# Nanobody edits against a GIY-YIG domain-containing protein

Target, a GIY-YIG domain-containing protein from Alphaproteobacteria: MSGQTAFWFKLVVPEGIDLSRPGIYQWTIEGVGTYIGQSRNLRSRLREYDNNVRKLAAGLPYRKSKPYAFRAVHRELHAAKSSGAEITVTILENCGLKELNARERFWIAARATLNGPHTAR

Starting nanobody, numbered sequentially along the chain: QVQLVESGGSLVQPGGSLRLSCAASGRTFIIIAIGWFRQAPGKEREFVAAIDPAINYTNYADSAKGRFTLSRDNTKNTVYLQMNSLKPDDTAVYYCAAERLLTVSSRLRNYDYWGQGTQVTVSS

Predicted starting complex, target first:
């Protein structure tokens, strides 16, 4: 965390995690629930979440070509942030690119309360 | 549901050591975080330390840092709180608690399940 612009959310990086690698992460939204996601590059994904929720808060488009294409999780995070909820992302593990889908399914089955097809609920 | 049983509370002298155990039943540690809280007579229950045992991520209160260490044995669904350099101010009933949101939080309100407590007394 030190040496970079602060994210609007709390970031938990367990010992041994490399943010430049693929992995599985968990959003935890106080009073709401948990969402599990995966990324081929964790650092890039964290920046995407940071940027997309800031865009939502500012009334800015997702992208010029897709101005309304924010994902359900972006909208859920924005709503929770606006309400003052505590919001944390925790990196659960690094894993290989070929294992991402299987590891995500494992953690979704174990911990998720907000996951669904492209929606937070 | 999760049931939690603390053990290991005892009377010890100042400077002594003690290890508390929190055994969880029903579910593996993949789905819960475990916190330790304590309550001295006449005081509010306060945070000591917490762990997400599945990823071995820990959070310690300032009063515990350097003296107390969390560890886990996921095959036994048990978390341990090793307490060293004990002081009279550490005298309290120690509770373990389980948090479903997995924030490894210092906040009591985040913990859904609580044990019955184990008494630790530090006295000469």
């Amino acid at each position: 965390m030190s040496g970079q612009t602060a994210f609007w959310f709390k970031l938990v990086v367990p010992e041994g995690i490399d943010l430049s690698r693929p992995g599985i992460y968990q959003w935890t939204i106080e009073g709401v629930g948990t969402y599990i996601g995966q990324s081929r590059n964790l650092r890039s994904r964290l920046r995407e979440y940071d940027n997309n929720v800031r865009k939502l808060a500012a009334g800015l488009p997702y992208r010029k070509s897709k101005p309304y294409a924010f994902r359900a999780v972006h909208r859920e995070l924005h709503a929770a942030k606006s309400s003052g909820a505590e919001i944390t992302v925790t990196i659960l593990e690094n894993c290989g690119l070929k294992e991402l889908n299987a590891r995500e399914r494992f953690w979704i089955a174990a911990r998720a309360t907000l996951n669904g097809p492209h929606t937070a609920r | 549901q999760v049931q939690l049983v603390e053990s290991g509370g005892s009377l010890v002298q100042p400077g002594g050591s003690l290890r508390l155990s929190c055994a969880a039943s029903g579910r593996t540690f993949i789905i819960i975080a475990i916190g330790w809280f304590r309550q001295a007579p006449g005081k509010e229950r306060e945070f000591v330390a917490a762990i997400d045992p599945a990823i071995n991520y820990t959070n310690y209160a300032d009063s515990a840092k350097g003296r107390f260490t969390l560890s886990r044995d996921n095959t036994k669904n048990t978390v341990y709180l090793q307490m060293n350099s004990l002081k009279p101010d550490d005298t309290a009933v120690y509770y373990c608690a389980a948090e479903r949101l997995l924030t490894v939080s210092s906040r009591l309100r985040n913990y859904d399940y609580w044990g019955q407590g184990t008494q630790v007394t530090v006295s000469s």

All structures and binding outcomes described here came from computation, and none was measured.

## I55F

I55F, in CDR2, was predicted to diminish binding. The binder's Ile55 had rested against the target's strand residue Leu92 and helix residue Trp107, whereas the mutant could not be placed reliably on the target. Phenylalanine is also hydrophobic, but its broad, rigid ring may have fitted this patch less well. The starting design remained the parent sequence.

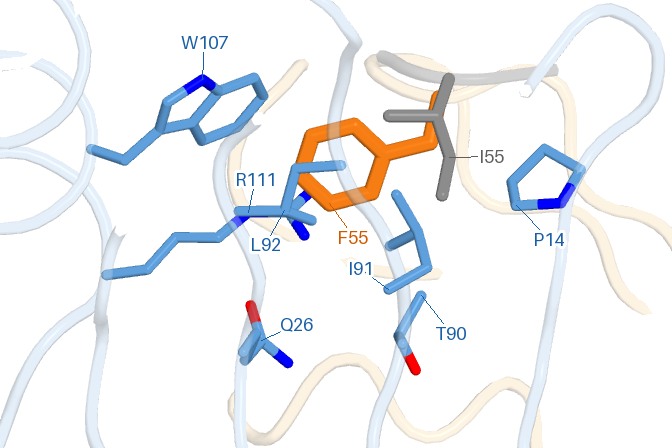
I55F overlaid on the earlier pose near the target's Leu92 and Trp107, with the old side chain gray, the new one orange and target residues blue. Here and below, any dashes link polar atoms that lie close in one sampled model; some don't hold up in repeat predictions, and the text doesn't count them.

## Y57V and T103L

With Y57V in CDR2 and T103L in CDR3, predicted affinity rose. The binder's Val57 kept the tyrosine's contacts with the target's Val12 and Pro14, and Leu103 lay against the target's Thr28, as the threonine had. The binder's Leu101 stopped packing against Thr28. Both edits removed a hydroxyl and left a purely aliphatic side chain, which may have suited these surfaces, but their contributions could not be separated. This mutant became the parent sequence.

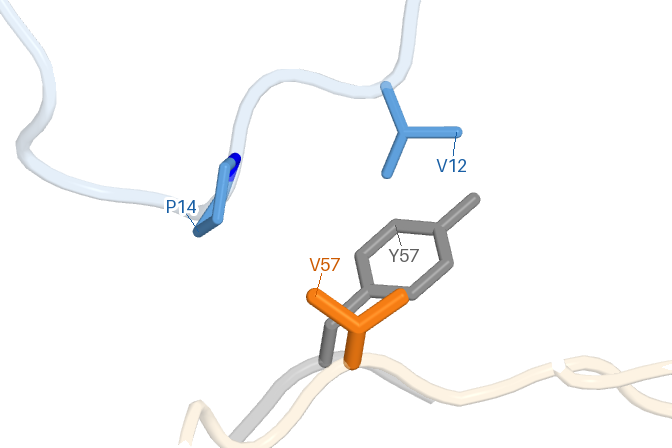
Y57V beside the target's Val12 and Pro14.

## I55L

I55L was predicted to be very harmful. The isoleucine's packing against the target's Leu92 and Trp107 gave way to an uncertain binding mode. Leucine has the same size as isoleucine but branches one carbon farther from the backbone, so shape seemed to matter here as well as hydrophobicity. Ile55 was retained.

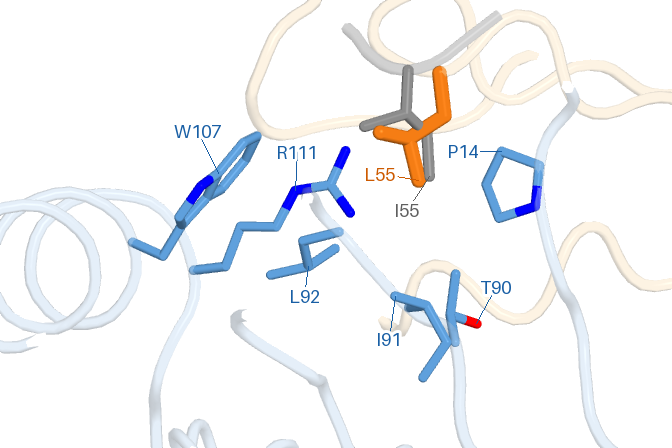
I55L near the target's Leu92, Trp107 and Arg111.

## V57D

Predicted affinity fell sharply with V57D. The binder's valine had covered the target's Val12 and Pro14, and with aspartate no dependable complex emerged. Those two nonpolar side chains offer a carboxylate nothing to replace its surrounding water, a likely reason for the loss. The edit was dropped.

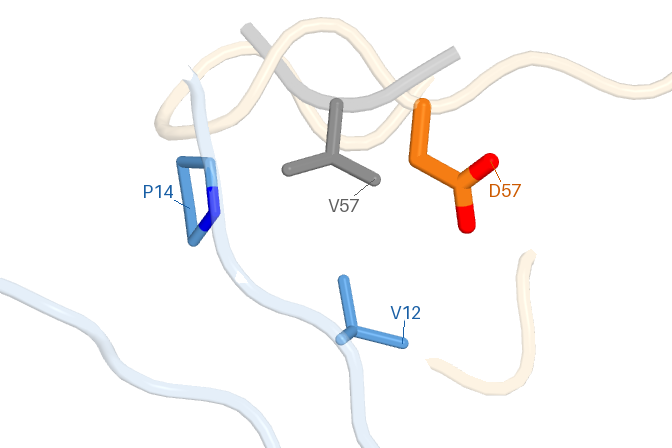
V57D next to the target's Val12 and Pro14.

## L102P

The CDR3 edit L102P was predicted to boost binding. The binder's Leu102 had leaned on the target's Arg111, while proline sat against the strand residues Thr28 and Thr34. Its neighbours also gained contacts, Leu101 with the target's Gly33 and Leu103 with the target's Glu86. Proline restricts the backbone and may have held the loop in a shape suited to these strands. The edit was carried forward.

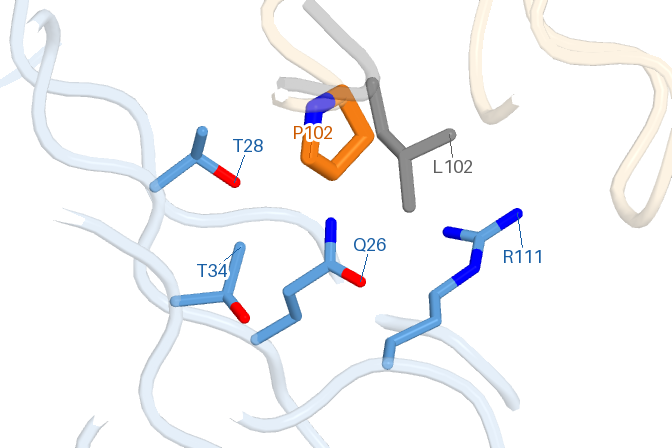
L102P among the target's Thr28, Thr34 and Arg111.

## L101V and P102D

The modelled interface deteriorated badly when L101V and P102D were combined in CDR3. In the parent sequence, Leu101 had met the target's Glu30 and Gly33, and Pro102 its Thr28 and Thr34. The mutant had no trustworthy placement. A shorter reach at 101, the loss of the proline ring or a new charge near the acidic Glu30 could each have contributed. Neither edit was kept.

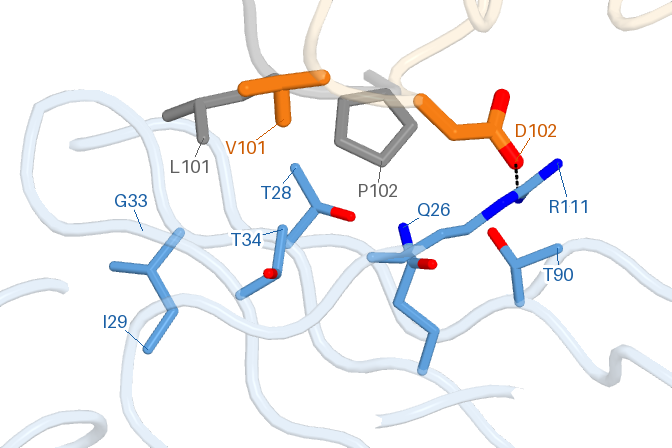
L101V and P102D near the target's Thr28, Gly33 and Thr34.

## N110Y

N110Y, in CDR3, was predicted to be harmful. The binder's Asn110 had touched the target's Glu30 and hydrogen-bonded to its Glu86. Tyrosine packed against and hydrogen-bonded to both, and the binder's Ile30 picked up contacts with the target's Phe106, Trp107 and Arg111. However, the binder's Pro102 lost the target's Thr28, and Leu103 lost both glutamates. The larger ring may have made its contacts at the expense of the rest of the loop. The parent sequence stood.

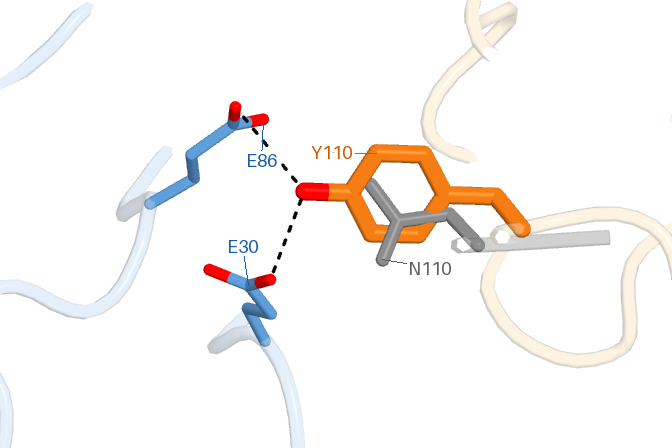
N110Y with the target's Glu30 and Glu86.

## I55V, V57Y, L101G and P102L

Together, I55V, V57Y, L101G and P102L were predicted to diminish binding greatly. In CDR2, Val55 reached the target's Pro14 and Leu92 but not Trp107, and Tyr57 kept Val12 but lost Pro14. In CDR3, Gly101 gave up the target's Glu30 and Gly33 and only grazed Thr28 and Thr34, the pair that position 102 left as leucine returned to Arg111.

The binder's Ile30 gained a backbone hydrogen bond to the target's Arg111, but Ser105 lost its bond to Glu86 and Asn110 its contact with Glu30. Packing had thinned in both loops, so no single edit could be blamed. All four were discarded.

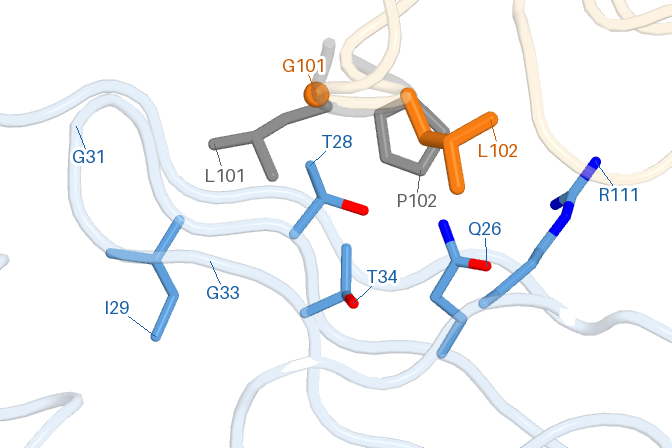
L101G and P102L near the target's Thr28, Gly33, Thr34 and Arg111.

## I31N

The CDR1 edit I31N was predicted to be helpful. The binder's Ile31 had no persistent contact in the parent sequence, and asparagine only brushed the target's Ala110 and Arg111. Next door, the binder's Ile30 settled against the target's helix residues Phe106 and Trp107 and made a backbone hydrogen bond to Arg111, although Pro102 loosened from the target's Thr28. A polar residue at this lightly engaged position may have helped CDR1 seat on the helix. This mutant became the parent sequence.

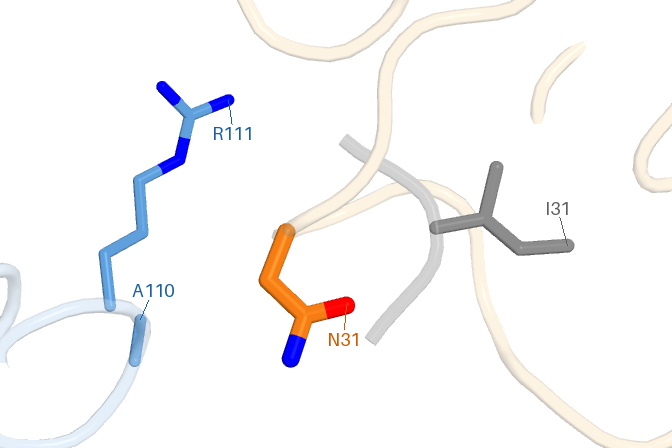
I31N near the target's Ala110 and Arg111, with the old binder overlaid on the new pose.

## N31I, E99S, L103P and L108P

Predicted affinity dropped steeply with N31I, E99S, L103P and L108P. The binder shifted on the target, and none of the four new residues held a lasting contact. Positions 99 and 108 had made none before, but Leu103 had lain against the target's Thr28, Glu30 and Glu86. The binder's Ile30 lost its hold on the target's helix, consistent with undoing I31N, while Pro102 regained Thr28. Two additional prolines may also have distorted CDR3. The set was rejected.

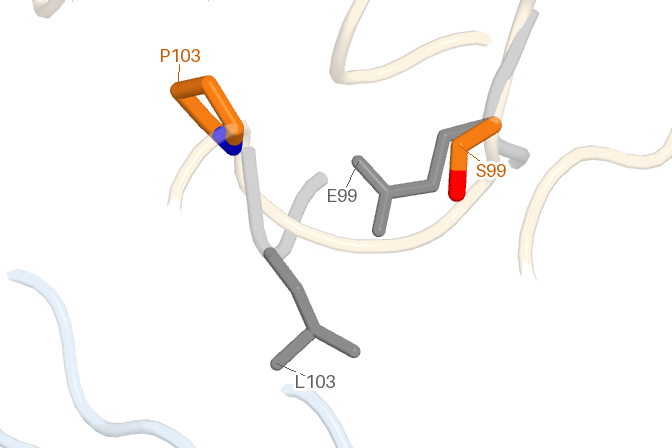
L103P and E99S, with the old binder overlaid on the new pose and no target residue close enough to draw.

## N110Y with Asn31 present

On the parent sequence carrying Asn31, N110Y was predicted to diminish binding. Tyrosine touched and hydrogen-bonded to the target's Glu30 but gave up the asparagine's bond to Glu86. The binder's Leu103 lost both glutamates, and Ser105 lost its bond to Glu86. New contacts from the binder's Ile30 to the target's Ala110, and from Pro102 to Arg111, apparently did not compensate. Asn110 stayed in place.

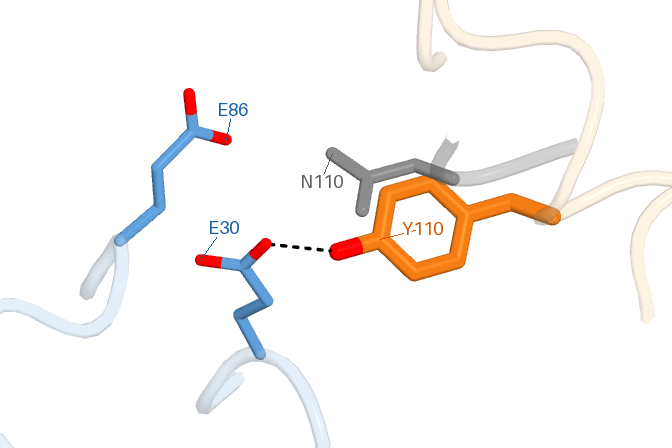
N110Y beside the target's Glu30 and Glu86.

## N31I, V57Y, E99A and P102L

The combination of N31I, V57Y, E99A and P102L was predicted to be severely harmful. In the parent sequence, Val57 had covered the target's Val12 and Pro14, Asn31 and Pro102 had made glancing contacts, and Glu99 had made no stable ones. The mutant's position on the target was unresolved. Three edits reversed earlier accepted changes, which plausibly explained the loss without isolating a cause. None was adopted.

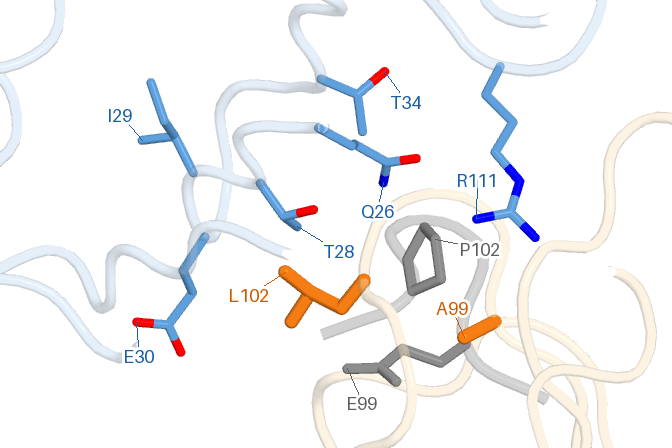
P102L and E99A near the target's Gln26, Thr28, Thr34 and Arg111.

## P102R, L103V, S105V and R107Y

The modelled interface deteriorated markedly with the CDR3 edits P102R, L103V, S105V and R107Y. The binder's Ser105 had hydrogen-bonded to the target's Glu86, Arg107 had formed salt bridges with Glu30 and Glu86, and Leu103 had touched both as well as Thr28. No convincing pose remained. Removing a hydroxyl and a positive charge probably left the acidic loops poorly matched, and arginine in place of Pro102 may have been repelled by the target's Arg111. The parent sequence was unchanged.

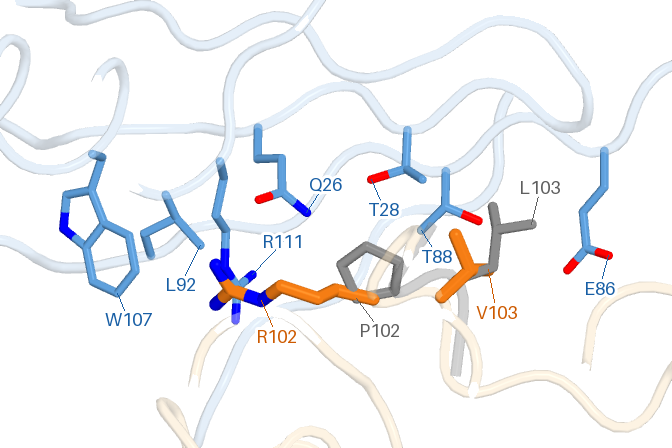
P102R and L103V overlaid on the earlier pose near the target's Gln26, Thr28, Glu86 and Arg111.

## P102L

With P102L alone, predicted affinity fell. The binder's proline had only skimmed the target's Gln26, Thr28, Thr34 and Arg111, and leucine made firmer contact with Arg111. Yet the binder's Leu101 lost the target's Gly33, Ser105 its bond to Glu86, and Asn110 its contact with Glu30. This supported the inference that proline mattered mainly by organizing the loop. Pro102 was kept.

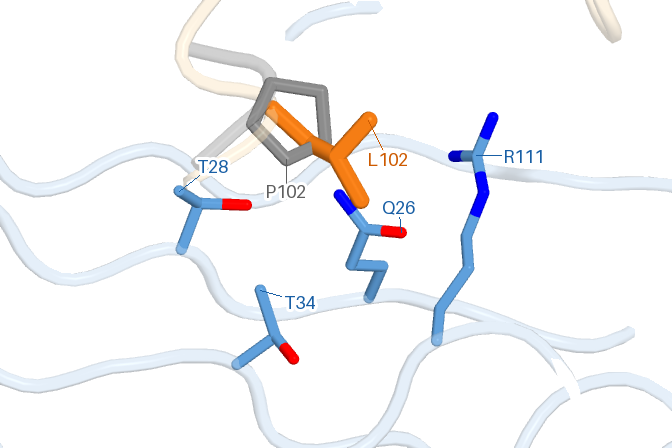
P102L among the target's Gln26, Thr28, Thr34 and Arg111.

## E99N, L103T, V104P and N110Y

The modelled interface improved with E99N, L103T, V104P and N110Y, all in CDR3. The binder's Thr103 exchanged the leucine's packing for a hydrogen bond to the target's Thr28. Tyr110 lay against the target's Glu30 and Gly31, without the asparagine's bond to Glu86. Positions 99 and 104 had no sustained contact before or after.

The binder's Leu101 gained the target's Gly31, and Pro102 settled on Arg111. Meanwhile, the binder's Arg107 and Arg109 lost their salt bridges to Glu30, and Ser105 its bond to Glu86. Tyr110 had twice cost Leu103 its glutamate contacts, so it may have been easier to accommodate alongside the smaller threonine, or in a loop reshaped by Pro104. The contacts did not establish which edit helped, and all four were carried forward.

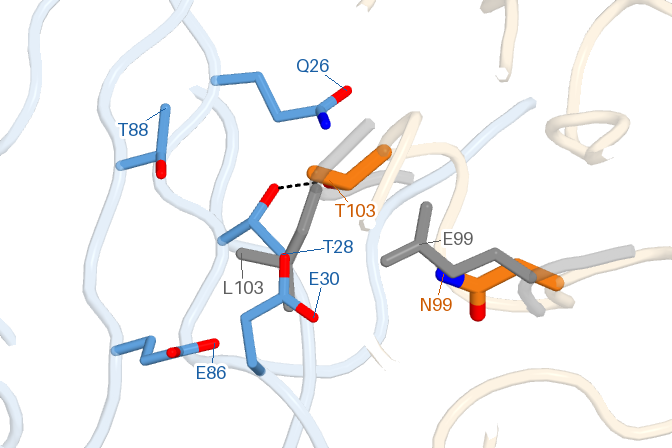
L103T and E99N near the target's Thr28, Glu30 and Glu86.

## Final design

That last mutant was the best design overall, with a confidently modelled interface and a predicted affinity far above that of the start. It carried I31N, Y57V, E99N, L102P, V104P and N110Y, with position 103 back at threonine.

Final sequence: QVQLVESGGSLVQPGGSLRLSCAASGRTFINIAIGWFRQAPGKEREFVAAIDPAINVTNYADSAKGRFTLSRDNTKNTVYLQMNSLKPDDTAVYYCAANRLPTPSSRLRYYDYWGQGTQVTVSS

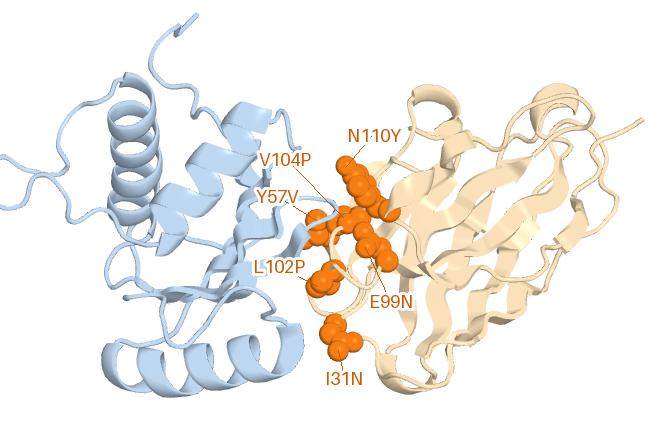
The final complex, with the target pale blue, the binder pale orange and side chains that differ from the start shown as orange spheres.

## What the predictions favor against this target

At the target's helix, the predictions favored a hydrophobic binder residue, Ile30, against Phe106, Trp107 and Ala110, with polar Asn31 beside it. The target's Arg111 was met by a backbone hydrogen bond from Ile30 and a salt bridge from the binder's Asp52, which was never varied. The neighbouring nonpolar surface suited β-branched side chains of the right size: Ile55 on the target's Leu92 and Trp107, and Val57 on its Val12 and Pro14.

In CDR3, the favored arrangement placed Leu101 over the target's Gly31 and Gly33, a rigid Pro102 against Arg111, and the Thr103 hydroxyl on Thr28. The target's acidic loops took polar or positive partners, with the binder's Ser105 hydrogen-bonded to Glu30 and Arg107 paired with Glu86. The binder's Tyr110 covered the target's Glu30 and Gly31, but was favored only together with Asn99, Thr103 and Pro104.

The predictions argued against phenylalanine or leucine at binder position 55, aspartate at 57, and replacing Pro102. Shortening Leu101 or removing Ser105 and Arg107 also fared poorly, though only tested within combined edits. Extra contacts at an edited residue were no guarantee of better predicted binding when the rest of CDR3 lost its own.